How can a binder grip a site that mixes acidic side chains, exposed loop backbone and small nonpolar patches? Burying the nonpolar parts is favorable, but polar groups that lose their water need new partners. Here the target is a bacterial relaxase/mobilization nuclease domain-containing protein, and the binder is a nanobody. All structures and outcomes are computed predictions, untested by experiment.

Target: MATTKIFSISADDLAALNYIANPDKTDNGRLIITEGCSSDPLQASHDFAEIRKHGTDKSSVLAQHFIVCFKPGEITPERALQLGQEICEHFLKGEYQYFMTCYIDKNHTHLHVVFNKTNCIDGRTF

Starting nanobody: EVQLVESGGGLVQAGGSLRLSCVASGITISGNKMAWYRQPPGNERDWVATITPRRTAYADSVKGRFTVSRDNAKNTLYLQMNSLEPEDTATYYCWDMNSRIWGQGTLVTVSS

Here is the predicted structure of the unmutated complex.
């Protein structure tokens, strides 16, 4: 069964986006899905920052990092991404920008999702 | 080529009304997350209102006075602005979040 983890990103959401988009882990960038932002990490960080201008939250939080870990052989990367889209639609309701990748390194399949703290519809904080 | 073209701006007295239009071409907007922003002279761009298939949302400063809507047959986003105040003076932009395209803007001037 898959396990999940979520934590806040406060210092550098571009560094987080670059980290999860590592071409060595994402089949040279093939295993990336985004919502409301560019698939280029630099441009995505700017897309997130523009939406954060909506919000009134003055805290240092920039984004959230959500991880789903699968057992070895449990799922294909493509099916994992599809499942990740379904999870994000359910959890975020299409109201947050997100950058999702699937890691296929030697241990097991992971989904990484970095999503903006700011709801792009009303500016409220997640 | 994807374009958003705003119109309907102009000079209006305080207390008056205007309706802004944003016509999209090169994309279909029905189902998209669309927004209005405004940039007062000499200031940063501020969010005004958002519309999605599920709901609308408004900045506190315009709630009850402004209404965002869309006409899918005309591929057009609207902003109805009532009870206008001098503080509403700005260039108004529409934005399509899905394509990340901005319009060119339409100027609204509210005189006292």
């Amino acid at each position: 069964m898959a396990t999940t983890k979520i934590f806040s990103i406060s210092a550098d959401d571009l560094a987080a986006l670059n980290y999860i988009a590592n071409p060595d882990k994402t089949d040279n960038g093939r295993l990336i899905i985004t919502e409301g932002c560019s698939s280029d990490p630099l441009q995505a960080s700017h897309d997130f920052a523009e939406i954060r201008k909506h919000g009134t939250d003055k805290s240092s939080v920039l984004a959230q990092h959500f991880i789903v870990c699968f057992k070895p052989g449990e799922i294909t990367p493509e099916r994992a991404l599809q499942l990740g889209q379904e999870i994000c639609e359910h959890f975020l309701k299409g109201e947050y920008q997100y950058f999702m990748t699937c890691y296929i390194d030697k241990n097991h399949t992971h989904l990484h999702v970095v999503f903006n703290k700011t709801n792009c519809i009303d500016g409220r904080t997640f | 080529e994807v374009q958003l073209v705003e119109s309907g701006g102009g000079l209006v007295q305080a207390g008056g009304s205007l309706r802004l239009s944003c016509v999209a071409s090169g994309i279909t907007i029905s189902g998209n997350k669309m927004a209005w922003y405004r940039q007062p002279p000499g200031n940063e761009r501020d969010w005004v209102a958002t519309i999605t298939p599920r709901r609308t949302a408004y900045a506190d400063s315009v709630k009850g006075r402004f209404t965002v809507s869309r006409d899918n047959a005309k591929n057009t986003l609207y902003l109805q602005m009532n009870s206008l105040e001098p503080e509403d003076t700005a260039t108004y932009y529409c934005w399509d979040m899905n394509s990340r395209i901005w319009g060119q803007g339409t100027l609204v001037t509210v005189s006292s």

Numbering runs sequentially along each chain, not by an antibody scheme. Substitutions are always in the binder, and each trial modifies the running best, initially the starting nanobody.

## Trial 1

Problem: What does Thr56Ser/Asn98His/Arg100Tyr do to predicted affinity?

Solution: It reduces it. Originally, CDR3's Arg100 rests on target Cys37 and Ser38, while binder Thr56 and Asn98 make no steady contact. The variant has no reliable pose, so contacts cannot explain the loss.

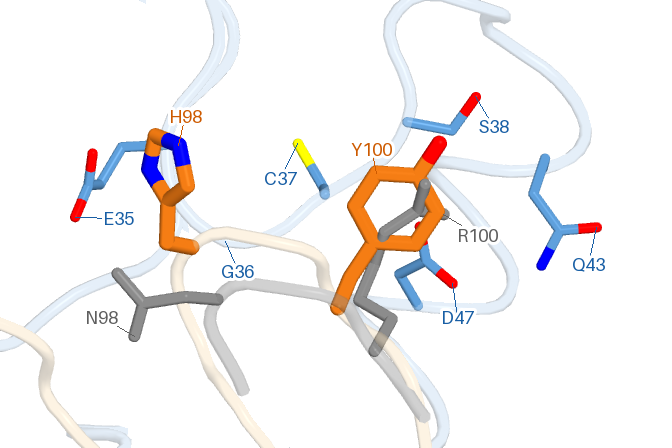
Arg100Tyr and Asn98His near target Glu35, Cys37 and Ser38, with old side chains gray, new ones orange and target residues blue. Dashes in these pictures mark polar contacts in a single prediction; the text follows the consensus of the predictions, so the two can differ.

## Trial 2

Problem: Does Lys33Leu/Thr52Asn/Arg100Tyr loosen the modelled hold?

Solution: No, it becomes far firmer. In CDR1, Lys33 gives up a salt bridge to target Glu35, and Leu33 nestles against target Cys120 and Ile121. CDR2's Asn52 keeps threonine's contact with that isoleucine, while Tyr100 adds target Gly36 to arginine's contacts. Nonpolar burial may outweigh the lost charge pair, though no substitution is isolated. This becomes the running best.

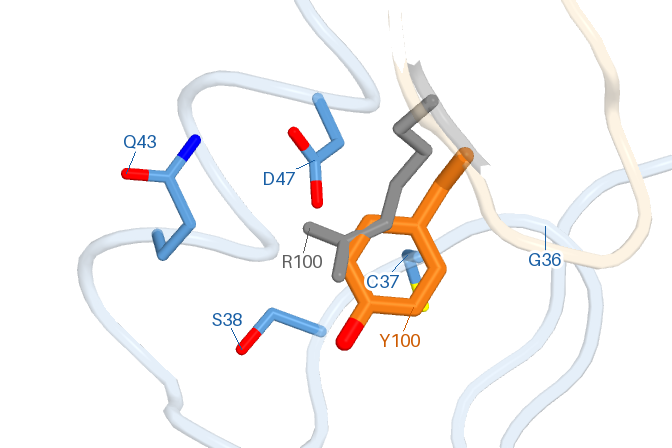
Arg100Tyr beside target Gly36, Cys37 and Ser38.

## Trial 3

Problem: Does predicted binding survive Ala57Pro/Tyr100Phe intact?

Solution: No, it weakens sharply, leaving the pose uncertain. CDR2's Ala57 lay against target Ile121 and Asp122. Proline restricts the backbone and phenylalanine lacks tyrosine's hydroxyl; either could matter.

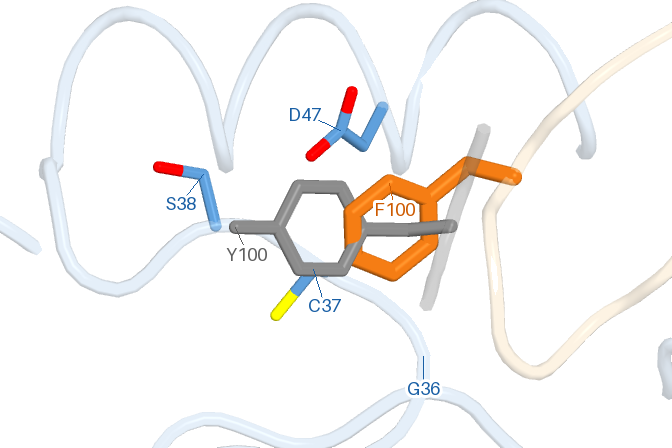
Tyr100Phe beside target Gly36, Cys37, Ser38 and Asp47.

## Trial 4

Problem: Does Arg55Lys/Tyr100Trp make the nanobody bind better?

Solution: No, predicted binding is much worse. Trp100 keeps tyrosine's contacts, but CDR2's Lys55 loses arginine's salt bridges to target Glu95 and Asp122 and sits near the like-charged target Arg124. Binder Thr50 also loses its hydrogen bond to target Ile121's backbone. Arginine's broad, forked tip probably spans the two acids better.

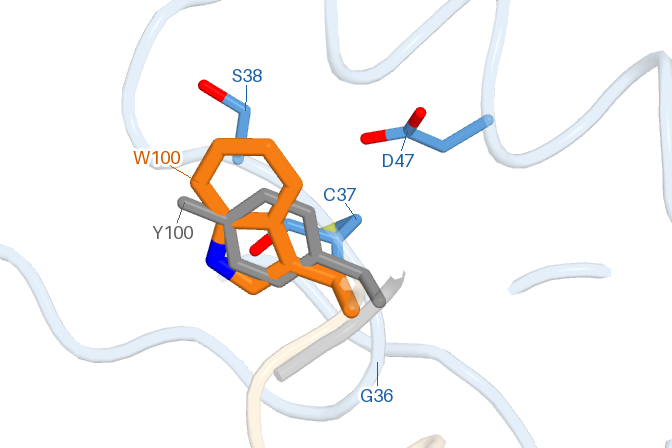
Tyr100Trp beside target Gly36, Cys37 and Ser38.

## Trial 5

Problem: What is Arg54Trp/Tyr100Asp likely to do to binding?

Solution: It is predicted to diminish it greatly, and no dependable pose emerges. Tryptophan cannot replace the salt bridge from CDR2's Arg54 to target Glu95, and Asp100 may be repelled by target Asp47.

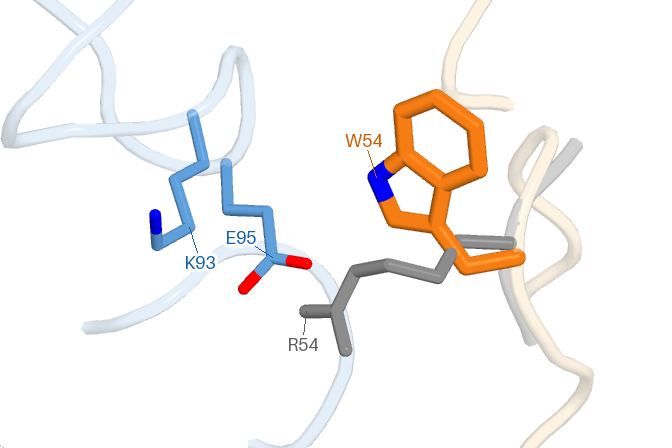
Arg54Trp, overlaid on the earlier pose, near target Lys93 and Glu95.

## Trial 6

Problem: How does Leu33Phe/Thr50Gln/Asn52Lys affect computed affinity?

Solution: It lowers it steeply. All three original residues touch target Ile121, and CDR2's Thr50 hydrogen-bonds to its backbone. Larger replacements may crowd this spot, but the model cannot place the variant with confidence.

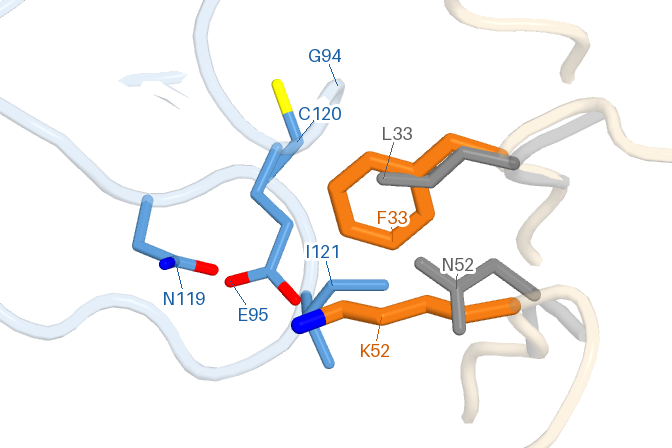
Asn52Lys and Leu33Phe, overlaid on the earlier pose, near target Cys120 and Ile121.

## Trial 7

Problem: Does Ser30Gly/Leu33Lys/Tyr100Arg reduce the predicted hold?

Solution: Yes, severely, and the pose is unresolved. CDR1's Ser30 had no steady contact. The other substitutions restore starting residues, supporting the inference that Leu33, Tyr100 or both contribute to the gain in trial 2.

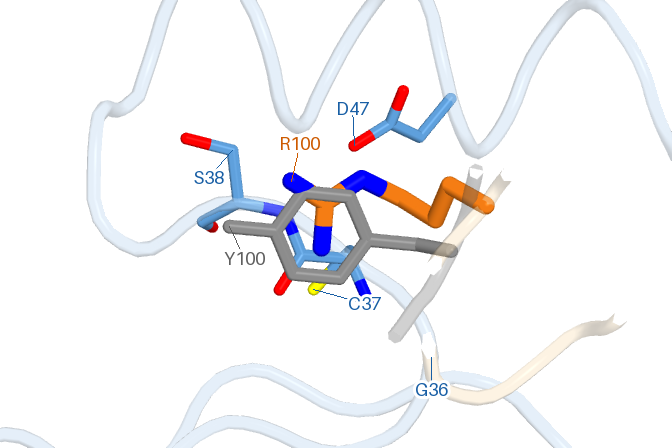
Tyr100Arg near target Cys37, Ser38 and Asp47.

## Trial 8

Problem: Does modelled binding come through Met97Phe/Tyr100Arg intact?

Solution: No, it falls a long way. CDR3's Phe97 retains methionine's packing but not its backbone hydrogen bond to target Gly36. Arg100 gains a salt bridge to target Asp47 and a hydrogen bond to target Cys37's backbone, while binder Trp102 leaves target Glu50. These mixed changes do not readily explain so large a drop.

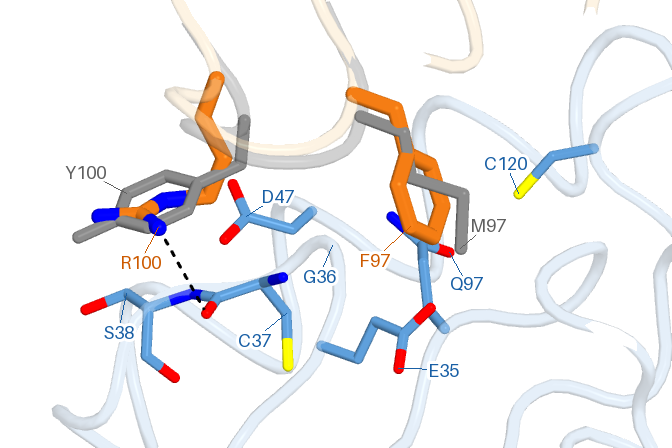
Met97Phe and Tyr100Arg near target Gly36, Cys37, Asp47 and Cys120.

## Trial 9

Problem: Does Arg54Asn/Met97Ser improve binding?

Solution: No, the prediction is far worse, with no settled pose. Asparagine removes the charge paired with target Glu95, and serine is probably too small to cover target Tyr96, Gln97 and Cys120 as methionine does.

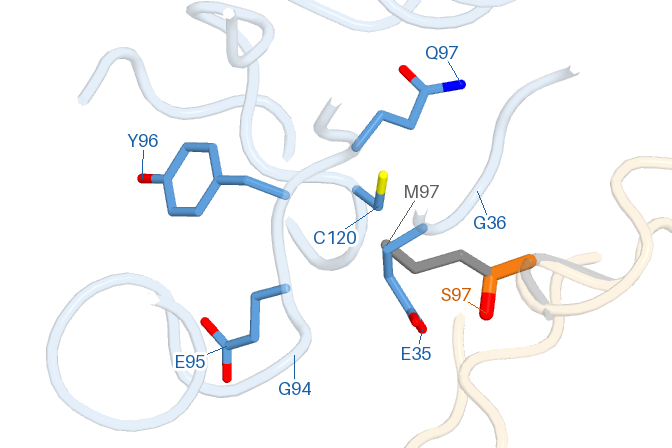
Met97Ser, overlaid on the earlier pose, near target Tyr96, Gln97 and Cys120.

## Trial 10

Problem: What is Thr56Ser/Asn98His expected to do to binding?

Solution: It is predicted to enhance it. CDR3's Asn98 only grazed target Glu35, whereas His98 hydrogen-bonds to it, a plausible source of the gain. CDR2's Ser56 still makes no steady contact, and binder Thr50 shifts its hydrogen bond from target Ile121's backbone to Cys120's.

Trial 1 had this pair and Tyr100 but lacked Leu33 and Asn52, so context evidently matters. This becomes the running best.

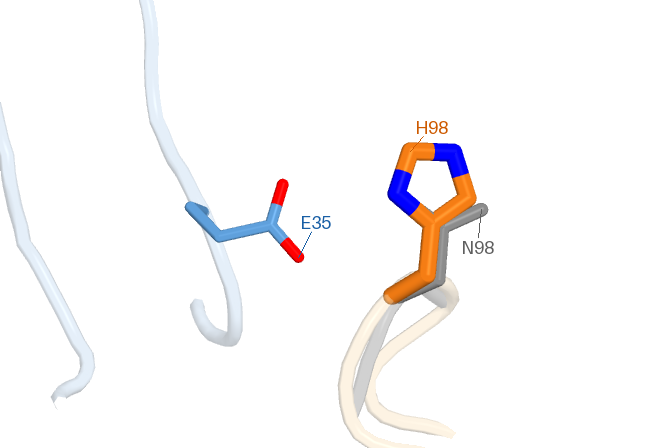
Asn98His beside target Glu35.

## Trial 11

Problem: What does Asn52Tyr/Met97His do to predicted affinity?

Solution: It reduces it heavily, and no trustworthy pose remains. Tyrosine may be too bulky beside target Ile121, and histidine too polar to replace methionine against target Gly94, Tyr96 and Cys120.

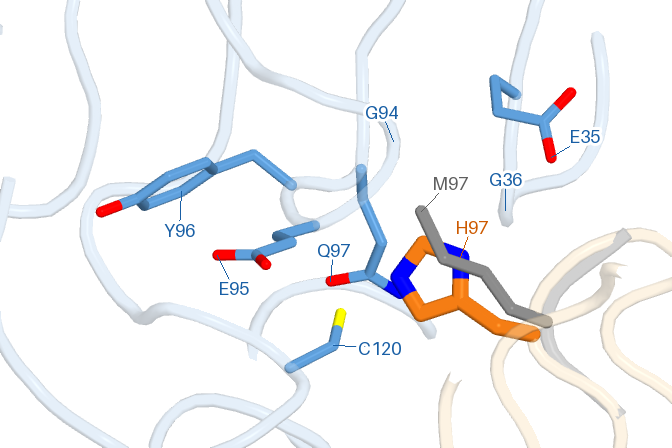
Met97His, overlaid on the earlier pose, near target Gly94, Tyr96 and Cys120.

## Trial 12

Problem: Does Leu33Met/Arg55Leu weaken the computed hold?

Solution: Yes, greatly, leaving the placement uncertain. Methionine keeps position 33 nonpolar, but Leu55 cannot form salt bridges to target Glu95 and Asp122, making it the likelier cause.

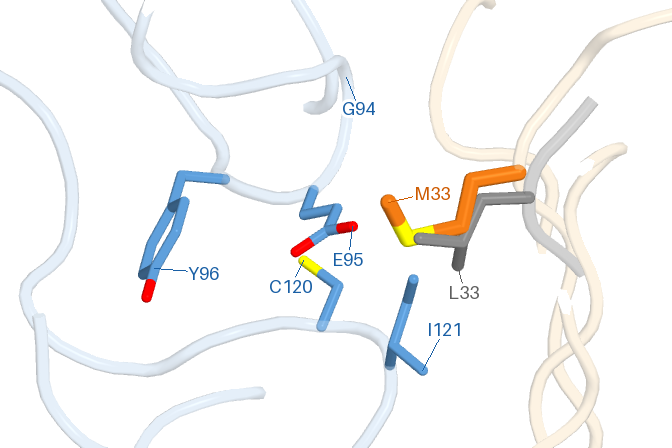
Leu33Met near target Cys120 and Ile121.

## Trial 13

Problem: Is predicted binding preserved with Leu33Phe/Ala57Gly/Tyr100Ile?

Solution: No, it weakens drastically, without a clear pose. Phenylalanine may overfill leucine's place against target Cys120 and Ile121, glycine removes a methyl group, and isoleucine lacks tyrosine's flat ring. Their effects cannot be separated.

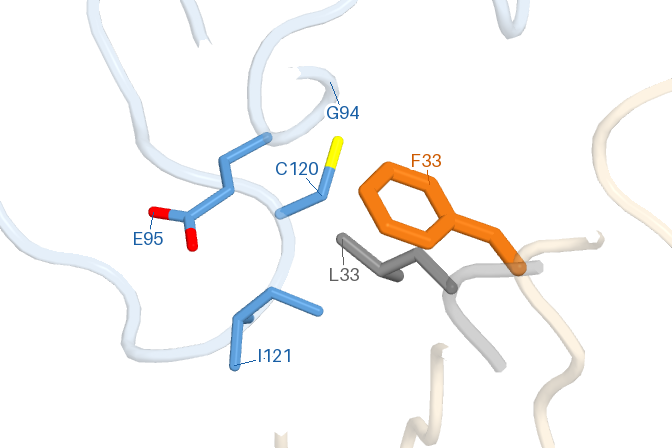
Leu33Phe near target Cys120 and Ile121.

## Trial 14

Problem: Does Leu33Val/Thr50Tyr/His98Tyr strengthen binding?

Solution: No, modelled binding is much poorer and the pose unreliable. Valine shortens the side chain facing target Cys120 and Ile121. The tyrosines may disrupt the hydrogen bonds that their predecessors made to target Cys120 and Glu35.

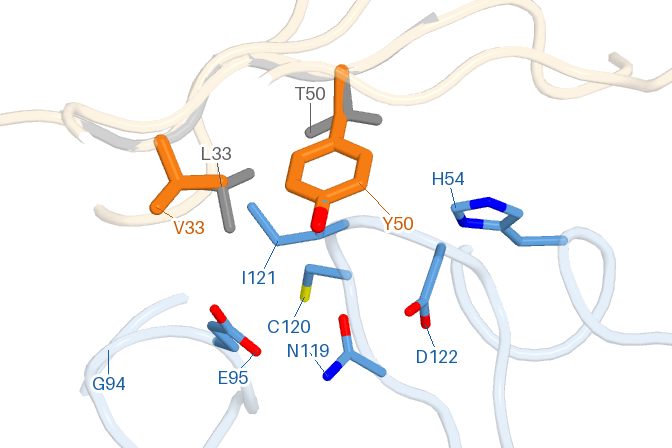
Thr50Tyr and Leu33Val, overlaid on the earlier pose, near target Cys120 and Ile121.

## Trial 15

Problem: What is the likely effect of Arg55Asn/Tyr100Ala?

Solution: Predicted binding diminishes. Asn55 makes no steady contact, forfeiting both salt bridges and the packing against target Ile121. Ala100 touches target Gly36 and Cys37 but no longer Ser38. Both seem too short for their jobs.

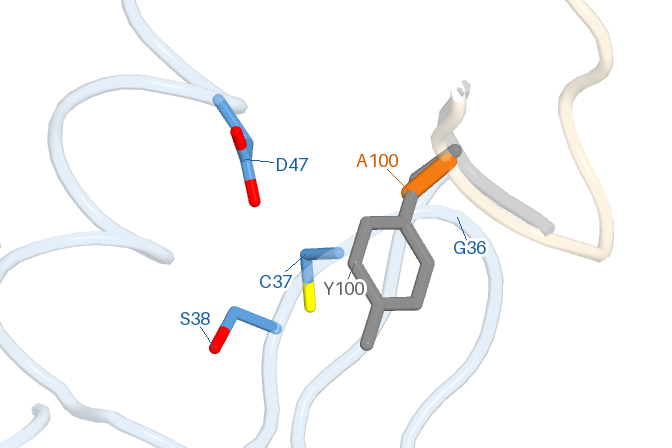
Tyr100Ala beside target Gly36, Cys37 and Ser38.

## Trial 16

Problem: How does computed affinity respond to Leu33Tyr/Thr50Val/Ala57Pro?

Solution: It drops sharply, with no firm pose. Valine resembles threonine in shape but lacks a hydroxyl to offer target Cys120's backbone. Tyrosine's bulk and proline's rigidity may also disturb packing around target Ile121.

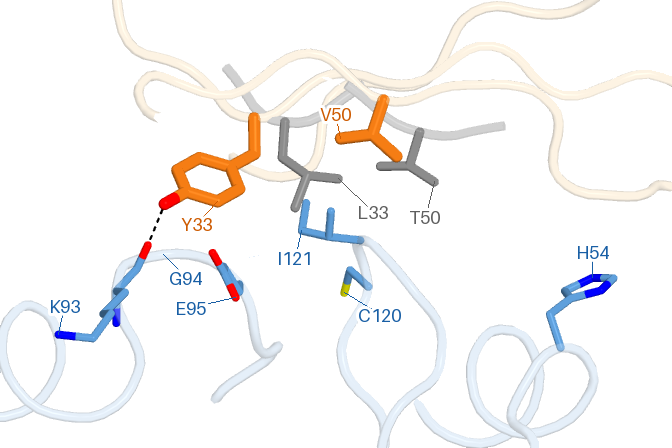
Leu33Tyr and Thr50Val near target Cys120 and Ile121.

## Trial 17

Problem: Does Ala57Gly/Met97Phe reduce the predicted hold?

Solution: No, it becomes firmer. Gly57 only brushes target Ile121, where alanine touched both it and Asp122. Phe97 trades target Gly94 and Tyr96 for Gly36, Ile51 and Gln97, keeps Cys120, and forms a backbone hydrogen bond with Gly36. Binder Trp95 loses target Ile51 and Cys120, suggesting that the new ring takes over its role.

Each substitution appeared earlier in a losing combination, so neither is harmful in every setting, and neither earns sole credit here. This becomes the running best.

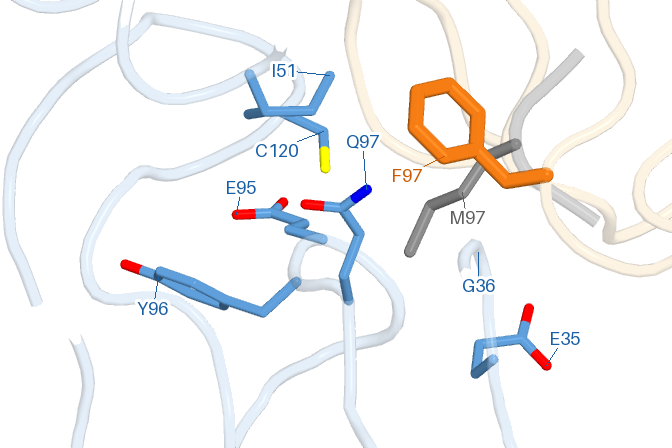
Met97Phe among target Gly36, Ile51, Gln97 and Cys120.

## The resulting design

The best design overall comes from trial 17 and carries Lys33Leu/Thr52Asn/Thr56Ser/Ala57Gly/Met97Phe/Asn98His/Arg100Tyr. It is predicted to bind far better than the start, with a confidently modelled interface.

Final nanobody: EVQLVESGGGLVQAGGSLRLSCVASGITISGNLMAWYRQPPGNERDWVATINPRRSGYADSVKGRFTVSRDNAKNTLYLQMNSLEPEDTATYYCWDFHSYIWGQGTLVTVSS

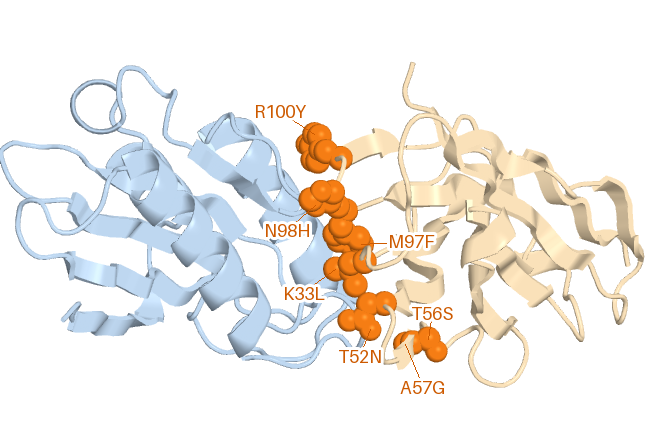
The final complex, target pale blue and binder pale orange, with side chains that differ from the start as orange spheres.

## What this target wants

Around target Cys120 and Ile121, the predictions favor a close fit: leucine at binder position 33, threonine's hydroxyl at 50, a compact asparagine at 52 and a tiny residue at 57. They favor arginine at binder position 55, bridging target Glu95 and Asp122, and at 54, which finally hydrogen-bonds to target Lys93's backbone.

In CDR3, they favor a large nonpolar residue at 97, histidine at 98 for target Glu35, and tyrosine at 100, covering target Gly36 to Ser38 and hydrogen-bonding to Asp47. In the framework, binder Tyr37 and Trp47 meet target His54, and binder Glu44 pairs with target Lys53, though none was varied.

The predictions discourage aromatic bulk at binder positions 33, 50 and 52, proline at 57, polar residues at 97, and replacing Arg54, Arg55 or Tyr100. Because substitutions always come in groups, these preferences remain inferences.